# Reading an antibody interface with Q58428, one side chain at a time

The target is the protein with UniProt accession Q58428, possibly just one domain of it. The site of interest is made mostly of loops, with contributions from helices and a strand, and the binder is an antibody Fv.

Target sequence: SGGKDINYIEVNYEIKKGSLFPPGFVDCNENISYNDEVVLIKDDTFLGIGRALMSGFEMKKAKHGALVNIRNVKS

Starting Fv: VH: QITLKESGPTLVKPTQTLTLTCSFSGFSLTTSGMGVGWIRQPPGKALEWLALIDYDDDKYHTTSLKTRLTISKDTSKNQVVLTMTNMDPVDTATYYCAREYYDYYSGSDYFDYWGQGTTVTVSS VL: ELVLTQPPSVSAAPGQKVTISCSGSKSNIINHYVSWYQQLPGTAPKLLIYDNNKRPSGIPDRFSGSKSGTSATLGITGLQTGDEADYYCGTWDAYRRGYVFGGGTELTVL

The two are predicted to dock like this:
């Protein structure tokens, strides 16, 4: 289906490989599950790919620890 | 300078509730990045993290004991309180409180100052 | 089951080098800084290494840390009898939403 089924994570900064922490998080598909492949976006622009470290529902509430393992960043 | 000290009963009967207080000085839980955690160690066994409360009043508990643990703070008194319900002889341990430093942006996360610990025996 | 696995014990002679491993997973070691704690007999733990490889003030440079993948390593060179202690790794675990310690490693200096 459309955007609802896409495992997107919206961020507020230009990412690098490593970890996404809560201050950089803006929004996400809440239906993401642990270890899902996710796409990281900023202002509708694709930035890279990662693996979810928790559900999308939990990401929206998290204040401690990494949310995503960022694996690939668009060069 | 930075110190933490645990206080509370040293002997508790099975099924009773344990209340431990961490009194600290040299820092404040109003300061960004500061937290206080509780760690226990049964005699001859490994450290086990129990719970953490930070300056922003976020609370975290080890999954296996989540329903038995309550953590709270009184920032005006520089105290953190841990309550553990339904004590059992297997909960006999030395209980430590320790200051946690956490940087939300980098993810730096460690316990840099520890109390001397208080030994709690659970026995009938 | 332990979340972070360490060898139960290691030993070496004074002056020698040892390493202590800490094996975890993608929810902890891969994405979070690792710390190491030293617990001398009868005392509270003390921070030895933070942010994978940094030493607090007062910790000599013969103590070192490193991280690769899901594993972290504490290195100790120039072993002294005063180094006999239990050593614990620790880090945050995103999946469990809490801090975790390894099972500890007893270092004996023979």
């Amino acid at each position: 289906s459309g955007g609802k089924d896409i495992n997107y994570i919206e961020v507020n900064y230009e990412i690098k490989k490593g970890s996404l922490f809560p201050p950089g998080f803006v929004d996400c598909n809440e239906n993401i599950s642990y270890n899902d492949e996710v796409v990281l976006i900023k202002d509708d622009t694709f930035l890279g790919i990662g693996r979810a470290l928790m559900s999308g529902f939990e990401m929206k509430k998290a204040k401690h620890g990494a949310l995503v393992n960022i694996r690939n960043v668009k060069s | 300078q930075i110190t933490l000290k645990e206080s509370g009963p040293t002997l508790v009967k099975p099924t009773q509730t344990l209340t431990l207080t961490c009194s600290f000085s040299g820092f404040s839980l109003t300061t960004s990045g500061m937290g206080v955690g509780w760690i226990r160690q049964p005699p001859g066994k490994a450290l086990e993290w129990l719970a953490l409360i930070d300056y922003d009043d976020d609370k975290y508990h080890t999954t296996s004991l989540k329903t038995r643990l309550t953590i709270s703070k009184d920032t005006s008194k520089n105290q953190v309180v841990l309550t553990m319900t339904n004590m059992d002889p297997v909960d006999t341990a030395t209980y430590y409180c320790a200051r946690e430093y956490y940087d939300y942006y980098s993810g730096s996360d460690y316990f840099d100052y520890w109390g001397q610990g208080t030994t709690v025996t659970v026995s009938s | 089951e332990l979340v972070l696995t360490q060898p139960p014990s290691v030993s070496a002679a004074p002056g020698q080098k040892v390493t202590i491993s800490c094996s975890g997973s993608k929810s902890n070691i891969i994405n979070h800084y690792v710390s190491w704690y030293q617990q001398l007999p009868g005392t509270a733990p003390k921070l030895l290494i933070y942010d994978n490889n940094k030493r607090p003030s007062g910790i000599p440079d013969r103590f070192s840390g490193s991280k690769s993948g899901t594993s972290a390593t504490l290195g100790i060179t120039g072993l002294q009898t005063g180094d006999e202690a239990d050593y614990y790794c620790g880090t945050w675990d995103a999946y469990r939403r809490g801090y975790v310690f390894g099972g500890g490693t007893e270092l004996t200096v023979l």

Numbering runs sequentially along each chain and follows no antibody scheme. Binder residues carry H: for heavy or L: for light, while target residues have no prefix. Every structure and every shift in binding described here comes from computation, with no experimental confirmation.

In the starting model, both chains gather around the target loop formed by Lys63, His64, Gly65 and Ala66. The heavy chain also reaches Pro23, and the light chain extends toward Ser19, Tyr34, Leu53 and Asn69. Each mutant is built on, and compared with, the best design so far, called the template.

## CDR-L3 beside Leu53

In comparison to the template, the binder carrying L:p.Ala94Ile shows a large loss of predicted affinity. The methyl group of L:Ala94 rests against Leu53. Isoleucine might seem a natural partner for a leucine, but the mutant yields no reliable model of the complex. Its branched side chain may need more room than is available.

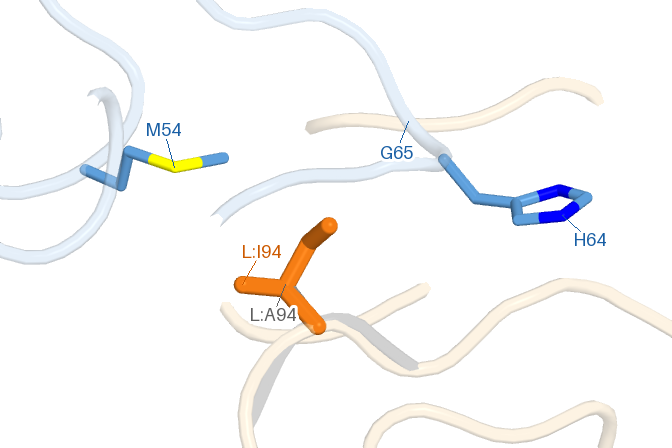
L:p.Ala94Ile near Met54, His64 and Gly65, with the old binder overlaid on the new pose, the old side chain in gray, the new in orange and target residues in blue. Throughout, dashed lines are the polar contacts of just the one model drawn; a bond that most other predictions lack is treated as absent in the text.

Should L:p.Ala94Gly be adopted, the target is expected to be held far more weakly. Glycine removes the methyl that meets Leu53, and again the binding geometry is uncertain. Lost packing or a floppier loop could be responsible. The template keeps its alanine.

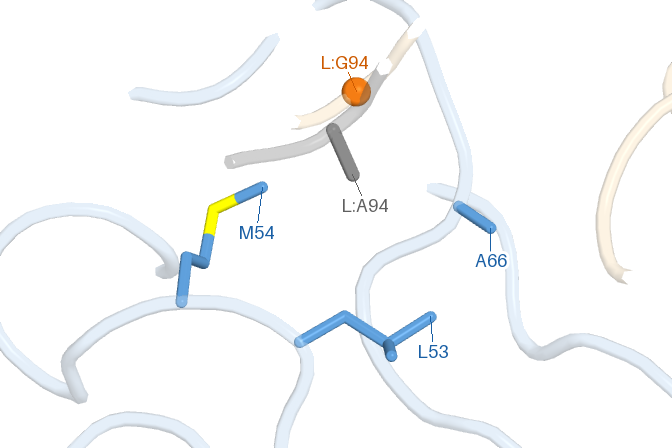
L:p.Ala94Gly with target residues Leu53, Met54 and Ala66.

Relative to the template, L:p.Ala94Ser makes the Fv a better binder in the prediction. The Leu53 contact gives way to a hydrogen bond with the backbone of Ala66, although L:Asn31 loses its hydrogen bonds to Asn69 and the Gly18 backbone. Serine probably fits because it stays small, avoids glycine's flexibility and offers a hydroxyl to the target's main chain. This mutant becomes the template.

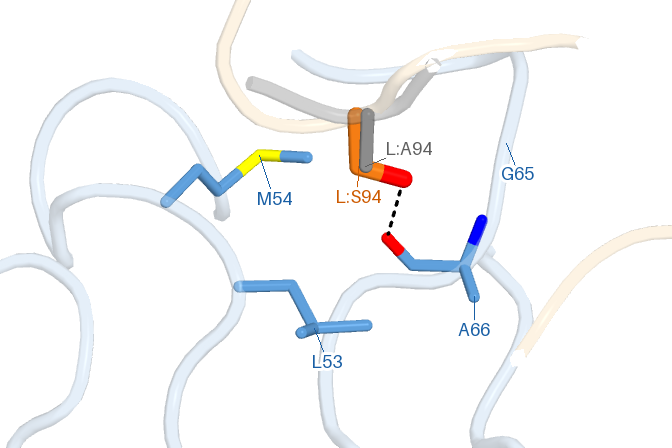
L:p.Ala94Ser with target residues Leu53, Met54, Gly65 and Ala66.

## CDR-H3 and CDR-L1 around the His64 loop

Next comes H:p.Tyr104Trp, predicted to bind much more loosely than the template. H:Tyr104 only grazes Phe21, Pro23 and Lys63, yet with tryptophan the Fv cannot be placed with confidence. Such light contacts do not explain so large a drop, though the larger ring may be hard to accommodate. Tyrosine stays.

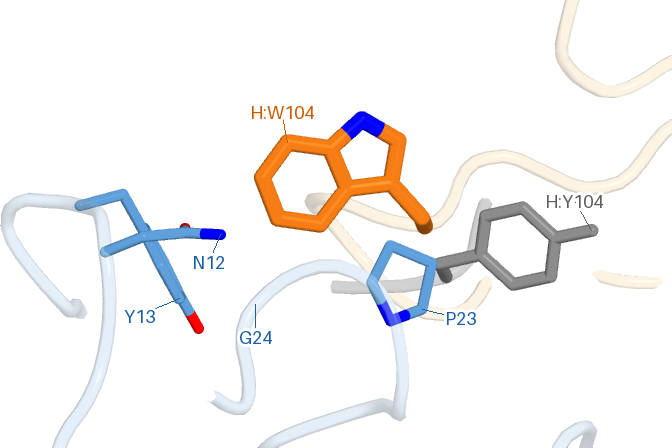
H:p.Tyr104Trp with Asn12, Tyr13, Pro23 and Gly24, the old binder superimposed on the new pose.

If L:p.His32Tyr is applied, modelled binding goes down sharply. L:His32 lies against Gly65 and Ala66 and hydrogen-bonds to the Ala66 backbone. The mutant has no trustworthy pose to inspect, but a longer aromatic side chain plausibly crowds this close approach to the main chain. The mutation is dropped.

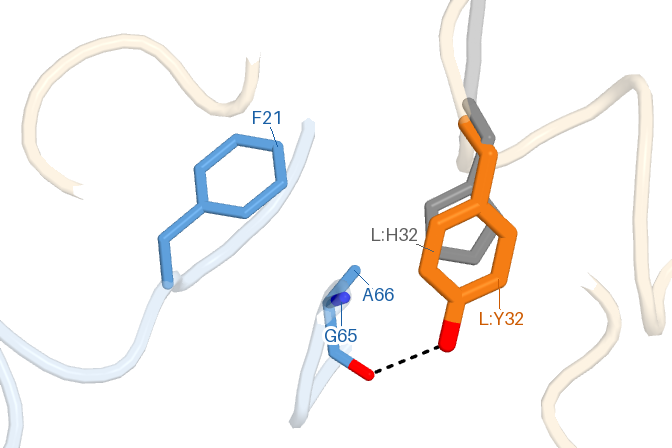
L:p.His32Tyr with target residues Phe21, Gly65 and Ala66.

Compared with the template, the binder carrying H:p.Asp109Gly shows a steep fall in computed affinity. The aspartate hydrogen-bonds to His64, and without it the complex has no well-defined arrangement. Glycine removes that bond and may also loosen CDR-H3, effects this mutant cannot separate. The aspartate remains.

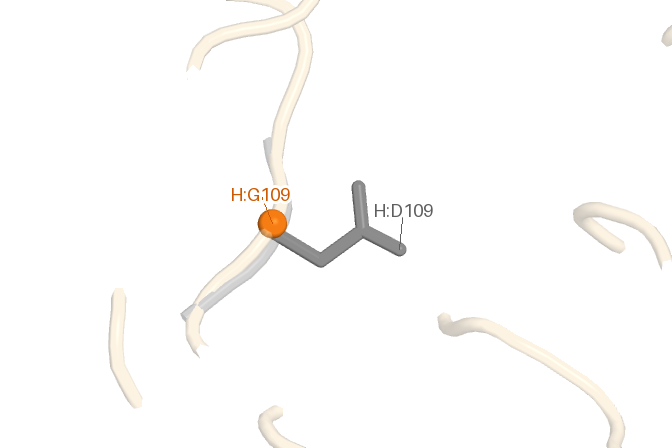
H:p.Asp109Gly with the old binder overlaid on the new pose and no target residue near enough to draw.

Should L:p.Ile30Glu be adopted, the target is predicted to be held more tightly. Isoleucine and glutamate both merely brush Asn69, so direct contact does not explain the gain. Elsewhere, H:Tyr104 settles against Pro22 and Lys63, and L:His32 meets Phe21, while L:Trp92 leaves Gly65. A polar residue at this edge may let the Fv seat itself a little differently. Glutamate joins L:Ser94 in the template.

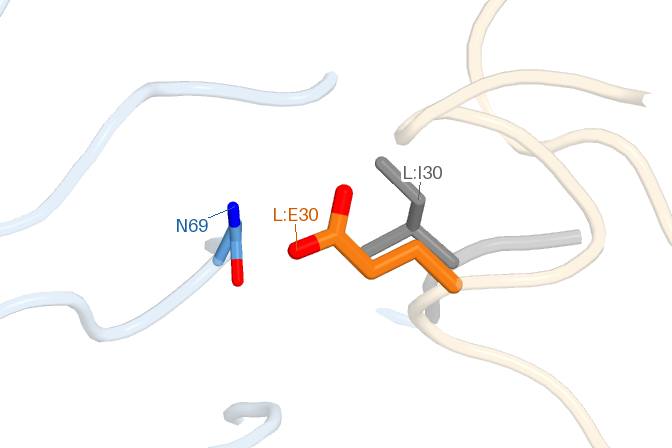
L:p.Ile30Glu with target residue Asn69.

## The rings facing Lys63 to Ala66

Relative to the template, H:p.Tyr60Asn makes the Fv a poorer binder by prediction. This CDR-H2 tyrosine leans on His64, whereas the shorter asparagine finds no lasting partner. H:Asp58 still touches Lys63 but loses its salt bridge, and L:Lys26 lets go of Asn35 and Leu53. New packing of L:Ser27 against Tyr34 and L:Trp92 against Gly65 apparently fails to compensate, and tyrosine is retained.

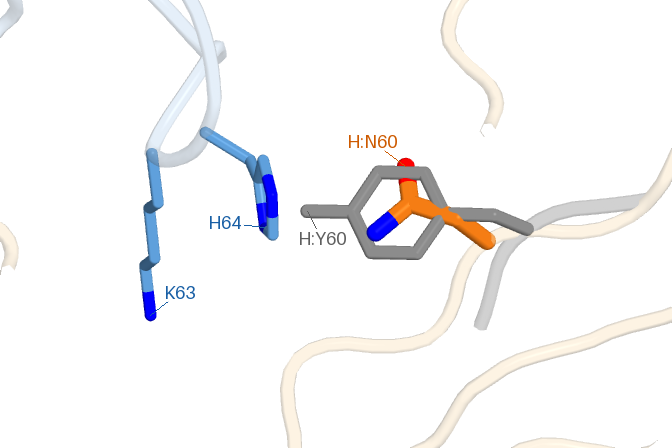
H:p.Tyr60Asn with target residues Lys63 and His64.

Now consider L:p.His32Asn, expected to bind more tightly than the template. Asparagine gives up histidine's packing against Phe21, Gly65 and Ala66 but keeps the hydrogen bond to the Ala66 backbone. Together with the tyrosine result, this suggests that the position needs a compact hydrogen-bonding group more than it needs a ring. Asparagine is carried forward.

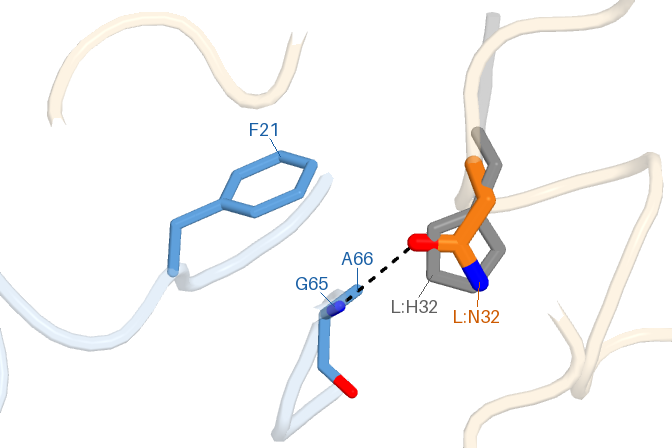
L:p.His32Asn with target residues Phe21, Gly65 and Ala66.

If H:p.Tyr102Leu is applied, predicted binding goes down. Tyrosine sits against His64 and hydrogen-bonds to the Gly65 backbone. Leucine contacts Lys63 and His64, but the bond to Gly65 is gone. Nearby, H:Leu52 meets His64, H:Asp56 meets Lys63, and H:Tyr60 replaces H:Asp109 as a hydrogen-bond partner of His64. Packing is lost between H:Tyr104 and Lys63 and between L:Asn31 and Ser19. Hydrophobic contact seems a poor substitute for the backbone bond, and the template is unchanged.

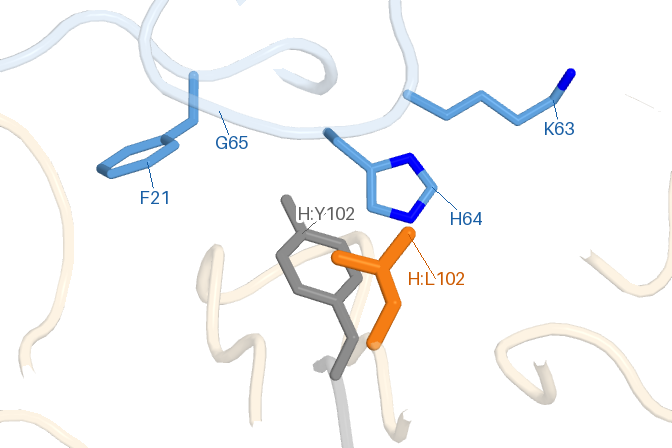
H:p.Tyr102Leu with target residues Phe21, Lys63, His64 and Gly65.

## CDR-L1 over Leu53 and Ser19

In comparison to the template, the binder carrying L:p.Lys26Ser shows a gain in predicted affinity. Lysine lies against Leu53, while serine only skims Tyr34 and Leu53. No new contact accounts for the improvement. Perhaps holding a long, charged side chain beside a leucine costs more than the packing returns. Serine enters the template.

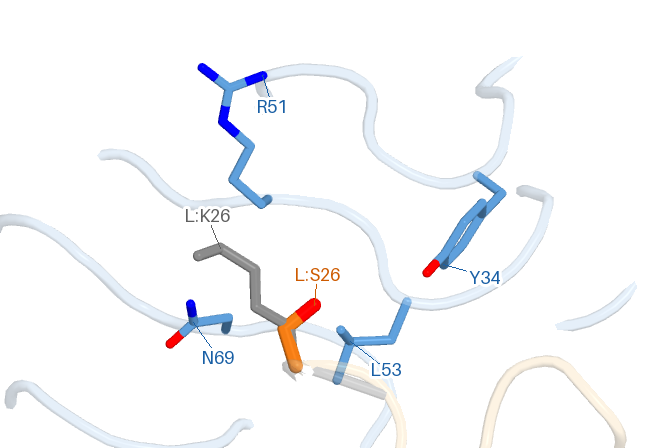
L:p.Lys26Ser with target residues Tyr34, Arg51, Leu53 and Asn69.

Should L:p.Asn31Tyr be adopted, the target is expected to be held much more weakly. Asparagine hydrogen-bonds to Ser19 through both backbone and side chain, and nestles among Ser19, Leu53 and Asn69. Tyrosine still touches Leu53 and Asn69 and adds a hydrogen bond to Asn69, but only its backbone bond to Ser19 survives.

The heavy chain's contacts shift too. H:Tyr102 moves its hydrogen bond from the backbone of Gly65 to that of Lys63, H:Tyr60 takes over from H:Asp109 at His64, and H:Asp58 packs against Lys63 in place of H:Tyr104. The bulky ring probably disturbs the fit well beyond Ser19. Asparagine stays.

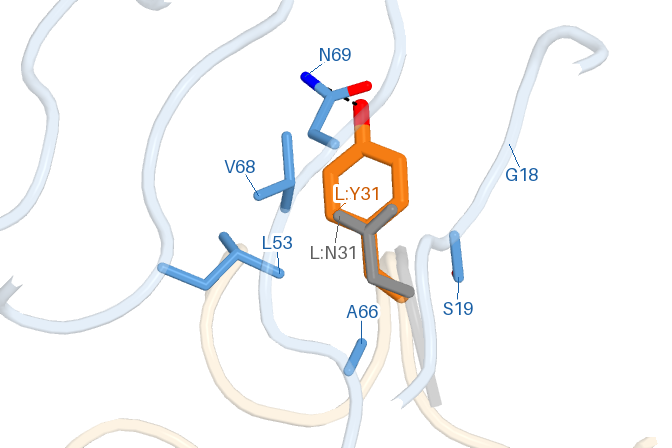
L:p.Asn31Tyr with target residues Gly18, Ser19, Leu53, Ala66, Val68 and Asn69.

## Charged side chains near His64 and Glu58

Relative to the template, H:p.Glu100Tyr leaves the Fv a roughly equivalent binder in the model. Glutamate hardly reaches His64, whereas tyrosine packs against it. H:Asp58 gains contact with Lys63, H:Tyr60 bonds to His64, and H:Tyr102 bonds to the Lys63 backbone. Against that, H:Tyr104 leaves Lys63 and H:Asp109 loses its bond to His64. The exchanges appear to cancel, and the mutation is not kept.

Similar rearrangements accompany H:p.Tyr102Leu and L:p.Asn31Tyr. Those mutants also lose the bond to the Gly65 backbone, while this one keeps it, which hints that this bond matters.

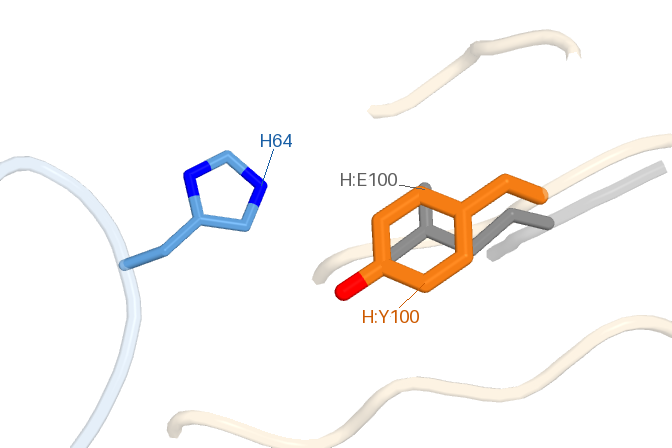
H:p.Glu100Tyr with target residue His64.

Turning to L:p.Arg97Trp, predicted binding is about indistinguishable from the template's. Arginine packs against Glu58 and forms a salt bridge with it, but also sits near the positive charge of Lys61. Tryptophan spreads across Met54, Glu58, Lys61 and Ala62, while H:Asp58 gains packing with Lys63 and L:Trp92 bonds to the His64 backbone. Broader contact and relief from repulsion may just offset the lost salt bridge. The template keeps arginine.

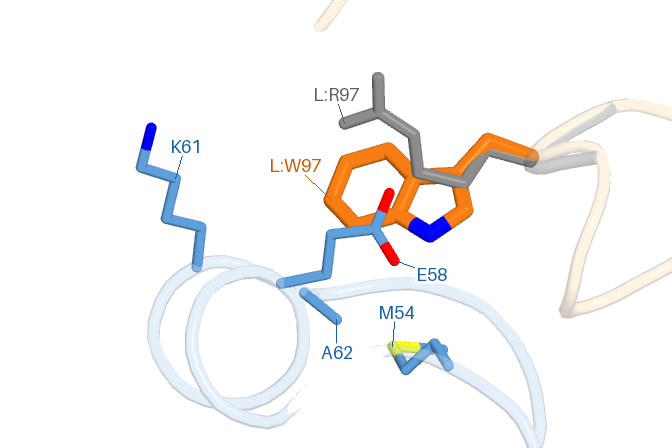
L:p.Arg97Trp with target residues Met54, Glu58, Lys61 and Ala62.

## The interface as a whole

The best design of the series combines L:p.Lys26Ser, L:p.Ile30Glu, L:p.His32Asn and L:p.Ala94Ser. It is predicted to bind far better than the starting Fv, and its interface is modelled with confidence.

Final Fv: VH: QITLKESGPTLVKPTQTLTLTCSFSGFSLTTSGMGVGWIRQPPGKALEWLALIDYDDDKYHTTSLKTRLTISKDTSKNQVVLTMTNMDPVDTATYYCAREYYDYYSGSDYFDYWGQGTTVTVSS VL: ELVLTQPPSVSAAPGQKVTISCSGSSSNIENNYVSWYQQLPGTAPKLLIYDNNKRPSGIPDRFSGSKSGTSATLGITGLQTGDEADYYCGTWDSYRRGYVFGGGTELTVL

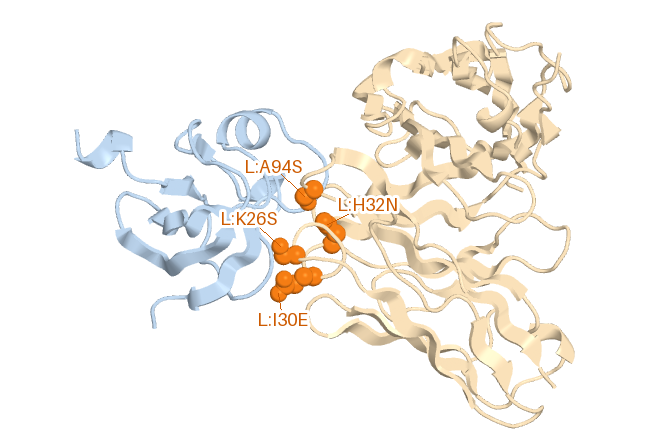
The whole final complex, with the target in pale blue, the binder in pale orange and side chains that differ from the start as orange spheres.

The predictions favor a binder that hydrogen-bonds to the target's loop backbone. Compact, polar L:Asn32 and L:Ser94 do this at Ala66, and H:Tyr102 does it at Gly65, while L:Asn31 anchors the neighboring Ser19. Aromatic rings supply much of the packing: H:Tyr102 and L:Trp92 at His64, H:Tyr104 and H:Tyr105 at Pro23, and L:Tyr95 at Tyr34. Acidic side chains complete the site, with H:Asp56 and H:Asp58 pairing with Lys63 and H:Asp109 bonding to His64.

At the edges, the models prefer small L:Ser26 and charged L:Glu30, and they accept an aromatic in place of H:Glu100 or L:Arg97 without rewarding it. They disfavor extra bulk at L:31, L:32, L:94 and H:104, glycine at L:94 or H:109, and the nonaromatic replacements tried for H:Tyr60 and H:Tyr102. On this surface, predicted affinity seems to depend more on well-placed polar groups of suitable size than on added contact.